# Recognizing an exposed strand on a DUF2158 protein

An exposed β-strand poses a double chemical problem. Its backbone amides and carbonyls need well-aligned partners once water is displaced, while its side chains, some greasy and some charged, need compatible neighbours. Here the strand belongs to a DUF2158 domain-containing protein from Burkholderiaceae, and its partner is a 73-residue minibinder.

Target sequence: MSAVGAIHRDSRSESLSSVAARFKGRTVRLCSGGPLMTVNQVVPTAFGPQLSCAWFESPGSTKLIRAVFSTDAVQFACALSEAQTL

Starting binder sequence: SELERVIEELRRYLEEAARRLGGEVEPEVRVRRERGGLFIEIVVPVDEMRDAPDVYERVDEYVKRIAILAAAQ

Computed backbone of the complex, before any changes:
Amino acid sequence: MSAVGAIHRDSRSESLSSVAARFKGRTVRLCSGGPLMTVNQVVPTAFGPQLSCAWFESPGSTKLIRAVFSTDAVQFACALSEAQTL
Amino acid sequence: SELERVIEELRRYLEEAARRLGGEVEPEVRVRRERGGLFIEIVVPVDEMRDAPDVYERVDEYVKRIAILAAAQ
Repeated sequence: MSAVGAIHRDSRSESLSSVAARFKGRTVRLCSGGPLMTVNQVVPTAFGPQLSCAWFESPGSTKLIRAVFSTDAVQFACALSEAQTL
Repeated sequence: SELERVIEELRRYLEEAARRLGGEVEPEVRVRRERGGLFIEIVVPVDEMRDAPDVYERVDEYVKRIAILAAAQ
């Protein structure tokens, strides 16, 4: 059994480029639930990098909604068919 | 405050953009501070985007400005 070294980093202090590499263009959902969103851009703020997300109000809608969340508020979403492997 | 001024500026811009595009979508701009970060909701008209590519670029700029200002307060 191998011990995994500490790769612990404080996500609140993560660099803008590191956050962008992990999140930009990715599909996410709030940890509390809600719609699938795309991370449109990463914005530098005094609280650290934040995720500017976008989604449509409903399927087929032309209303695009934008919101900004901390990286800790979202989780990555993946397609079920692509996630199923044996 | 500068934040409030920028939010109002964006709202007025979106109203003018909606009128220019003939849309009936009323833009909304809501900003809430959360313990984990900033929560900004902006509803923009997206109909016929090829006719108004400048609207999306302007919204992107405003979202960045609002987020930076809100975090600084």

Every structure and outcome described here is a computed view of the interface, not a laboratory measurement.

In the starting design, the binder's second strand lies against the target, with binder Ile40 hydrogen-bonded to target Ala67 through their backbones and binder Phe39 resting on target Phe69. From the binder's third helix, Asp60 forms a salt bridge with target Arg66, and Ala71 meets target Thr45 and Phe47. Each variant carries one binder mutation and is compared with the running best, initially this design.

## The pairing strand and its adjoining loop

For binding to the target, Ile42Leu is predicted to be highly beneficial. In the binder's second strand, Ile42 only grazes target Leu64, Ile65 and Arg66. Leucine lies against Leu64 and pairs with its backbone. The pose also shifts: binder Val25 reaches target Thr62, and binder Ile40 leaves target Val68, gaining packing and a backbone hydrogen bond with Arg66.

The two side chains are isomers, so the gain probably comes from shape. Leucine branches farther from the backbone, which may let the strands settle together. This variant becomes the running best.

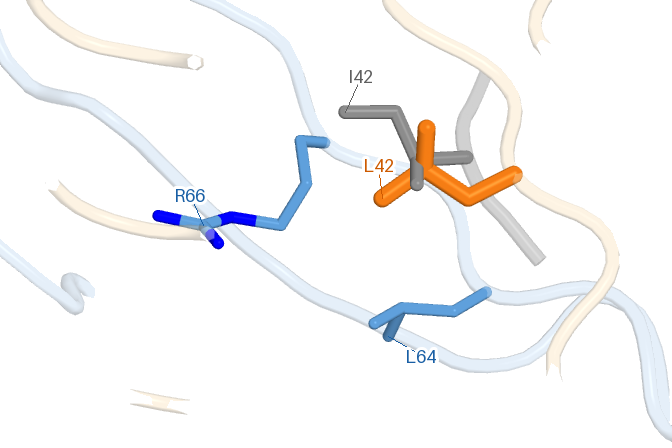
Ile42Leu beside target Leu64 and Arg66, with the old binder laid onto the new pose, the old side chain in gray, the new in orange and target residues in blue. Each close-up shows one of several predicted models, with close polar atoms joined by dashes; the text goes by what most predictions agree on, which may be fewer bonds.

With Leu38Val, predicted binding deteriorates sharply relative to the running best. Leu38, earlier in the same binder strand, both pairs with the backbone of target Val68 and leans on that residue. Valine keeps only the hydrogen bond. Elsewhere, binder Leu42 loses its packing against target Leu64, and binder Ala71 parts from target Thr45. A shorter, β-branched side chain may seat the strand less well even where backbone pairing survives.

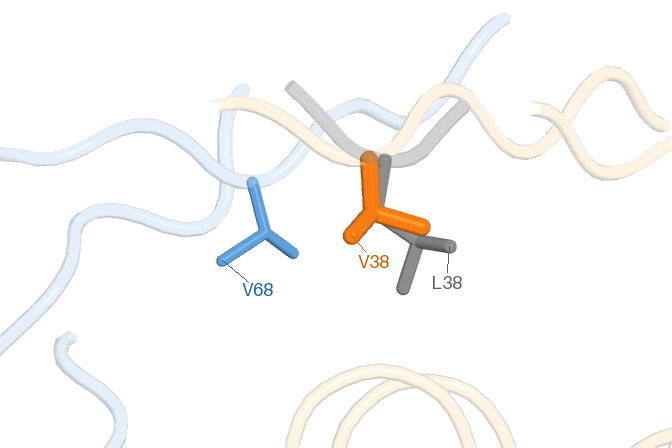
Leu38Val beside target Val68.

The predicted call on Val44Leu is that it does essentially nothing to binding. Val44, in the binder loop after the strand, makes a backbone hydrogen bond with target Thr62. Leucine preserves it and adds contact with target Leu64, but the extra hydrophobic contact brings no evident return. The running best keeps valine.

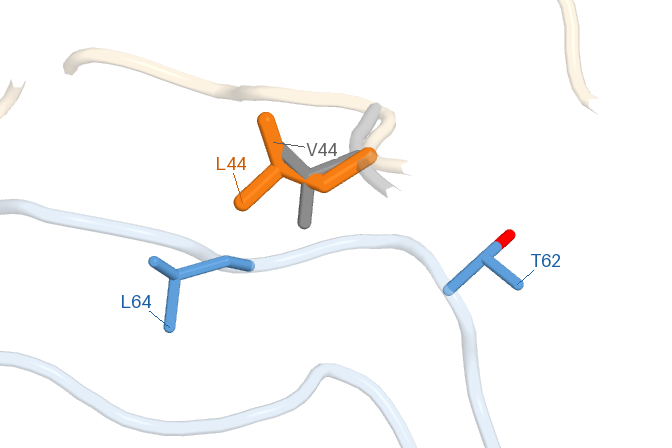
Val44Leu with target Thr62 and Leu64.

The Leu42Lys mutation severely compromises predicted affinity for the target. Where leucine offers backbone pairing and a nonpolar surface to target Leu64, the lysine variant cannot be placed with confidence, so its contacts are unknown. A plausible cause is the cost of stripping water from a charged amine beside a hydrocarbon side chain.

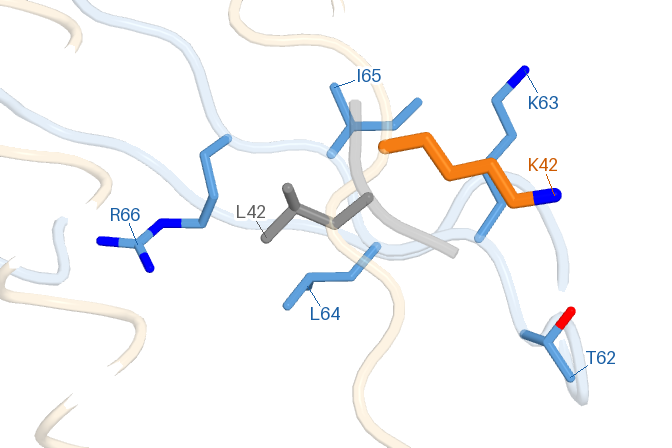
Leu42Lys laid onto the earlier design's pose, alongside target Thr62 through Arg66.

Glu41Gln is expected to make the design a much looser binder than the running best. On the binder strand, Glu41 lies across target Lys63 and Ile65 and forms a salt bridge with the lysine. Glutamine, similar in size but neutral, retains only the Ile65 contact. Binder Leu42 also loses its hydrogen bond and packing with target Leu64, and binder Val25 leaves target Thr62. Removing the charge appears to loosen the neighbouring stretch of strand.

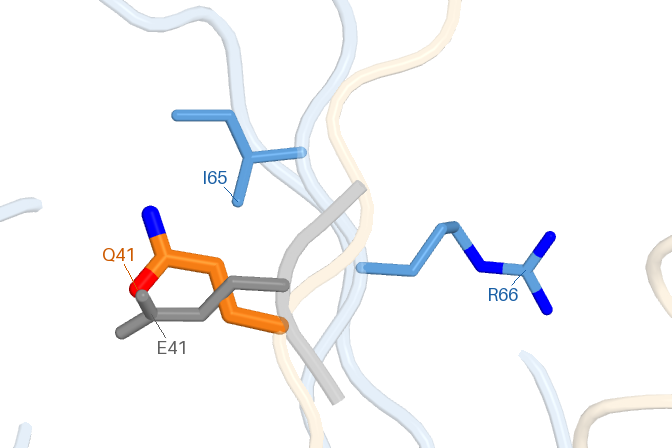
Glu41Gln near target Ile65 and Arg66, with the old binder laid onto the new pose.

Leu38Glu is modelled as strongly unfavorable for binding. Leucine's pairing and packing with target Val68 give way to a complex with no reliable arrangement. A carboxylate is probably a poor substitute beside valine, whose side chain offers nothing to replace lost water.

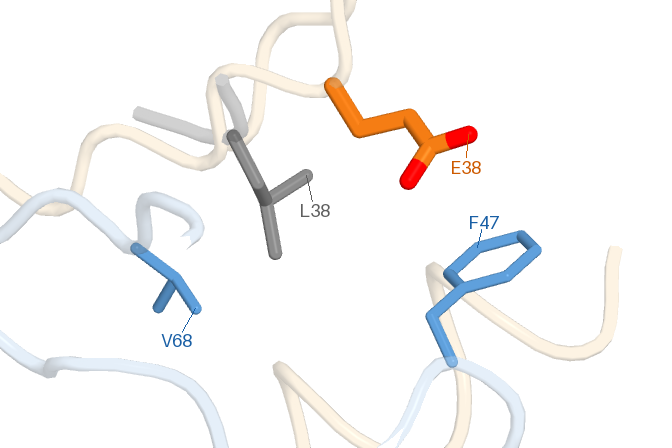
Leu38Glu laid onto the earlier design's pose, near target Phe47 and Val68.

For binding to the target, Leu38Arg is predicted to be very harmful. Arginine gives up leucine's hydrogen bond and packing with target Val68 and lies against target Phe47. New contacts form between binder Val43, Val46 and Asp47 and target Lys63, Leu64 and Thr62, respectively. However, binder Ile40 loses its hold on target Arg66, and binder Val25 on target Thr62. The new contacts apparently cannot make up for disrupted strand pairing, and Leu38 stays.

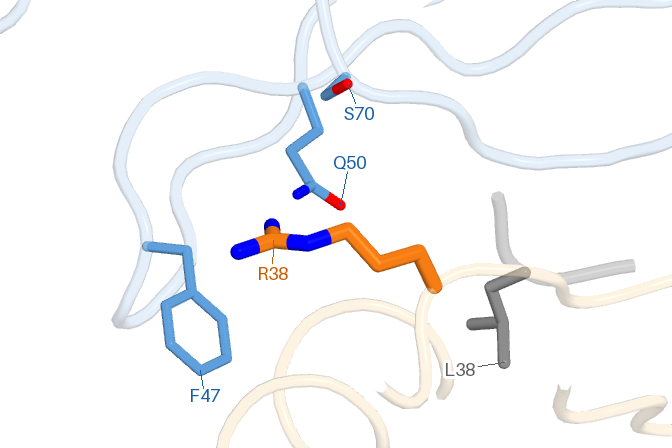
Leu38Arg with target Phe47, Gln50 and Ser70, the old binder laid onto the new pose.

With Val44Asn, computed binding deteriorates greatly relative to the running best. This binder loop position loses its backbone hydrogen bond to target Thr62 and merely brushes target Lys63. Binder Glu41 loses its packing and salt bridge with Lys63, and binder Val25 leaves Thr62, although binder Tyr56 gains contact with target Leu64. Since valine and leucine both support the backbone bond, a nonpolar side chain here may help hold the loop in position.

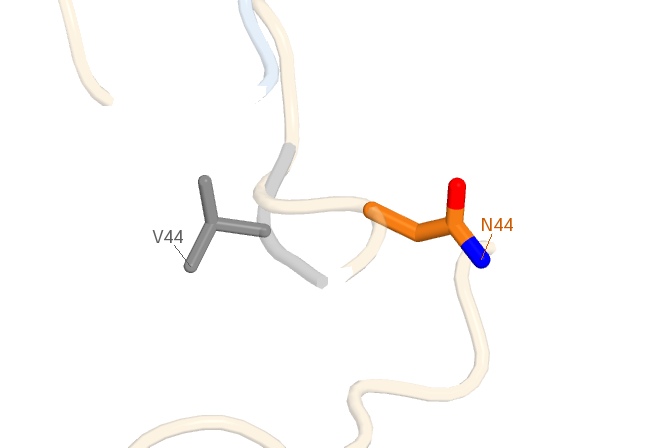
Val44Asn with the old binder laid onto the new pose and no target residue near enough to be drawn.

The predicted call on Phe39His is that it greatly reduces binding. From the binder strand, Phe39 nestles against target Trp55, Ala67 and Phe69, a nonpolar and largely aromatic patch. Histidine loses these contacts and touches target Ile65 instead. Aromaticity alone seems insufficient, as the smaller, more polar imidazole is a poorer match for this surface than a phenyl ring.

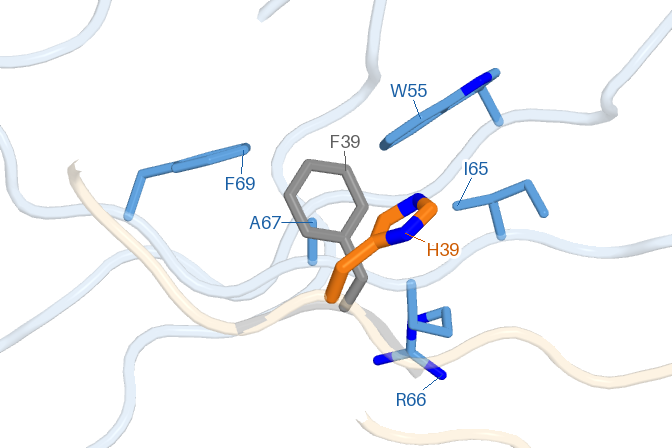
Phe39His among target Trp55, Ile65, Arg66, Ala67 and Phe69.

## The flanking helix and an outlying loop

The Asp60Thr mutation severely compromises modelled affinity for the target. On the binder's third helix, Asp60 hydrogen-bonds to target Asn40, engages target Gln41 through packing and a backbone hydrogen bond, and forms the salt bridge with target Arg66. With threonine, no dependable pose emerges. A neutral hydroxyl probably cannot sustain this polar network, and threonine's β-branch is also less suited to a helix.

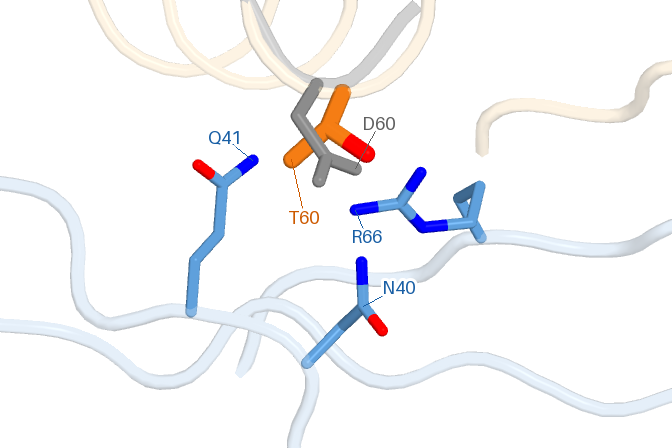
Asp60Thr laid onto the earlier design's pose, with target Asn40, Gln41 and Arg66.

Ala67Tyr is expected to make the design a far looser binder than the running best. The methyl group of Ala67, on the same binder helix, sits against target Val68, whereas the tyrosine variant has no confidently predicted placement. The likely difficulty is space, since a phenol ring needs much more room between helix and target.

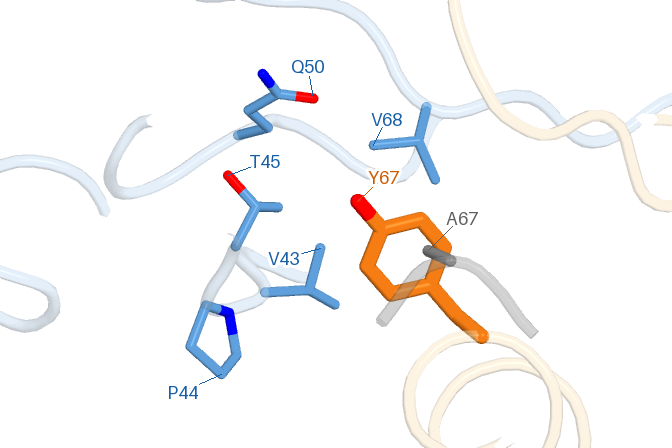
Ala67Tyr with target Val43, Pro44, Thr45, Gln50 and Val68.

Val25Gly is predicted to be unfavorable for binding. Val25 reaches from a binder loop to target Thr62, and glycine keeps no lasting contact with the target. The penalty may reflect the loss of a small nonpolar contact, added flexibility in the loop, or both.

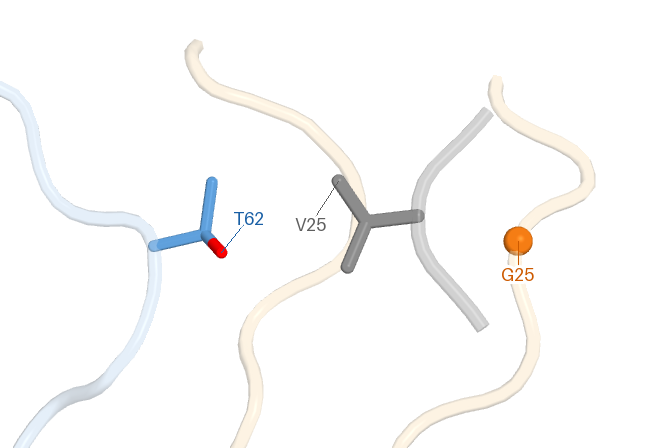
Val25Gly beside target Thr62.

For binding to the target, Ala71Val is computed to be harmful. Near the end of the binder's third helix, alanine and valine both rest on Thr45 and Phe47 of a target loop, so the contacts do not explain the result. Valine's extra bulk or lower helix propensity could contribute. The running best still carries Ile42Leu alone.

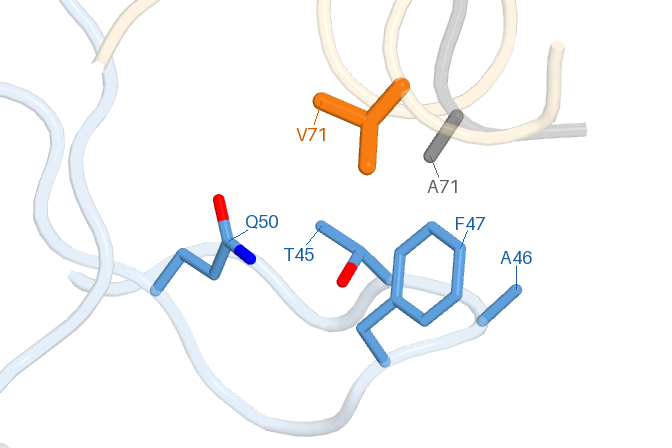
Ala71Val with target Thr45, Ala46, Phe47 and Gln50.

## The entrance to the strand and the aromatic patch

With Gly36Arg, predicted binding improves relative to the running best. In the binder loop leading into the second strand, Gly36 only skims target Val68 and Phe69. Arginine makes similarly faint contact with target Leu30 and Phe69, and no salt bridge appears to account for the gain. Replacing glycine may restrain the loop, though that is conjecture. Gly36Arg joins Ile42Leu in the running best.

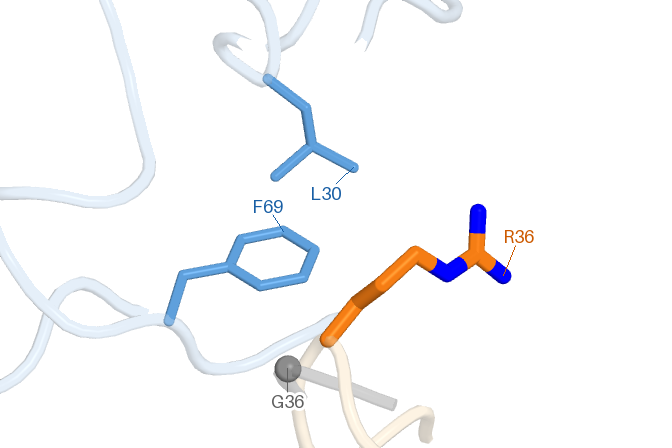
Gly36Arg near target Leu30 and Phe69.

The predicted call on Leu38Val, now in the presence of binder Arg36, is that it greatly reduces binding. In this background, both leucine and valine show only the backbone hydrogen bond to target Val68, and the variant even gains a contact between binder Ile68 and target Pro44. Lost packing on Val68 therefore cannot explain valine's penalty in both backgrounds. Leucine may help shape or support the binder strand in a way the contacts do not reveal.

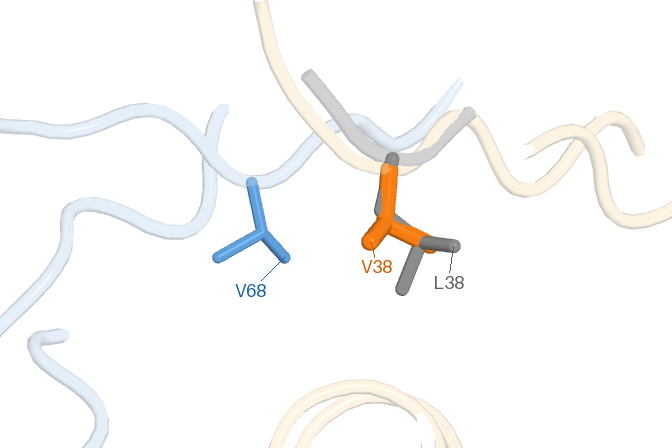
Leu38Val next to target Val68.

The Phe39Asn mutation severely compromises predicted affinity for the target. It removes the ring that lies against target Trp55, Ala67 and Phe69, and the binder's placement becomes uncertain. Together with the histidine variant, this suggests that the patch needs a large hydrophobic partner. Phe39 is retained.

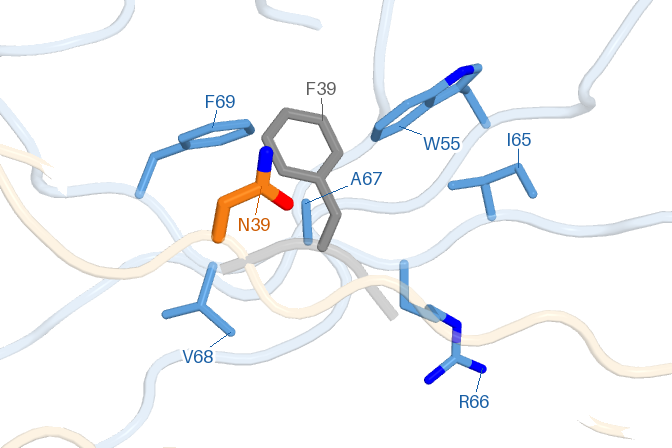
Phe39Asn with target Trp55 and Ile65 through Phe69.

## The assembled interface

The best design overall carries Ile42Leu and Gly36Arg. It is predicted to bind far better than the starting design, and its interface is modelled with confidence.

Final binder sequence: SELERVIEELRRYLEEAARRLGGEVEPEVRVRRERRGLFIELVVPVDEMRDAPDVYERVDEYVKRIAILAAAQ

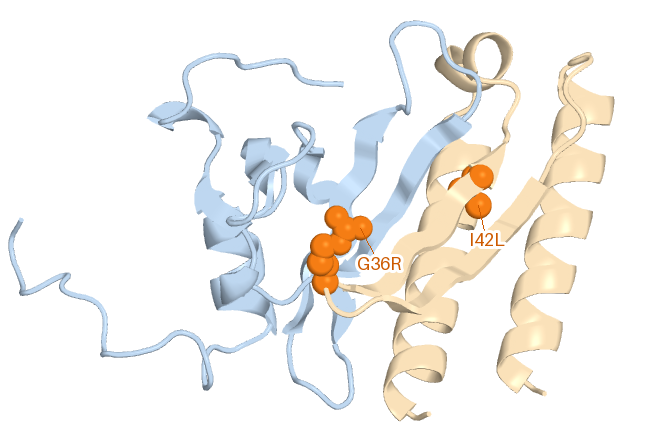
The whole final complex, with the target in pale blue, the binder in pale orange and the side chains from Gly36Arg and Ile42Leu as orange spheres.

The predictions favor a binder that extends the target's sheet, pairing the backbones of binder Leu38, Ile40, Leu42 and Val44 with target Val68, Arg66, Leu64 and Thr62, respectively. Among the residues tried, they favor leucine at binder positions 38 and 42, valine or leucine at 44, and phenylalanine at 39 for the aromatic patch. Glutamate is preferred to glutamine at binder position 41, although its salt bridge is absent from the final model, where it simply lies on target Ile65.

Around the strand, the predictions favor binder Asp60 opposite target Arg66, small alanines at binder positions 67 and 71, and binder Val25 against target Thr62. Arginine is preferred to glycine at binder position 36, for uncertain reasons. The binder changes to avoid are charge or β-branching at 38 and 42, polar replacements at 39 and 44, loss of the carboxylates at 41 and 60, glycine at 25, and added bulk at 67 and 71, where the helix meets the target.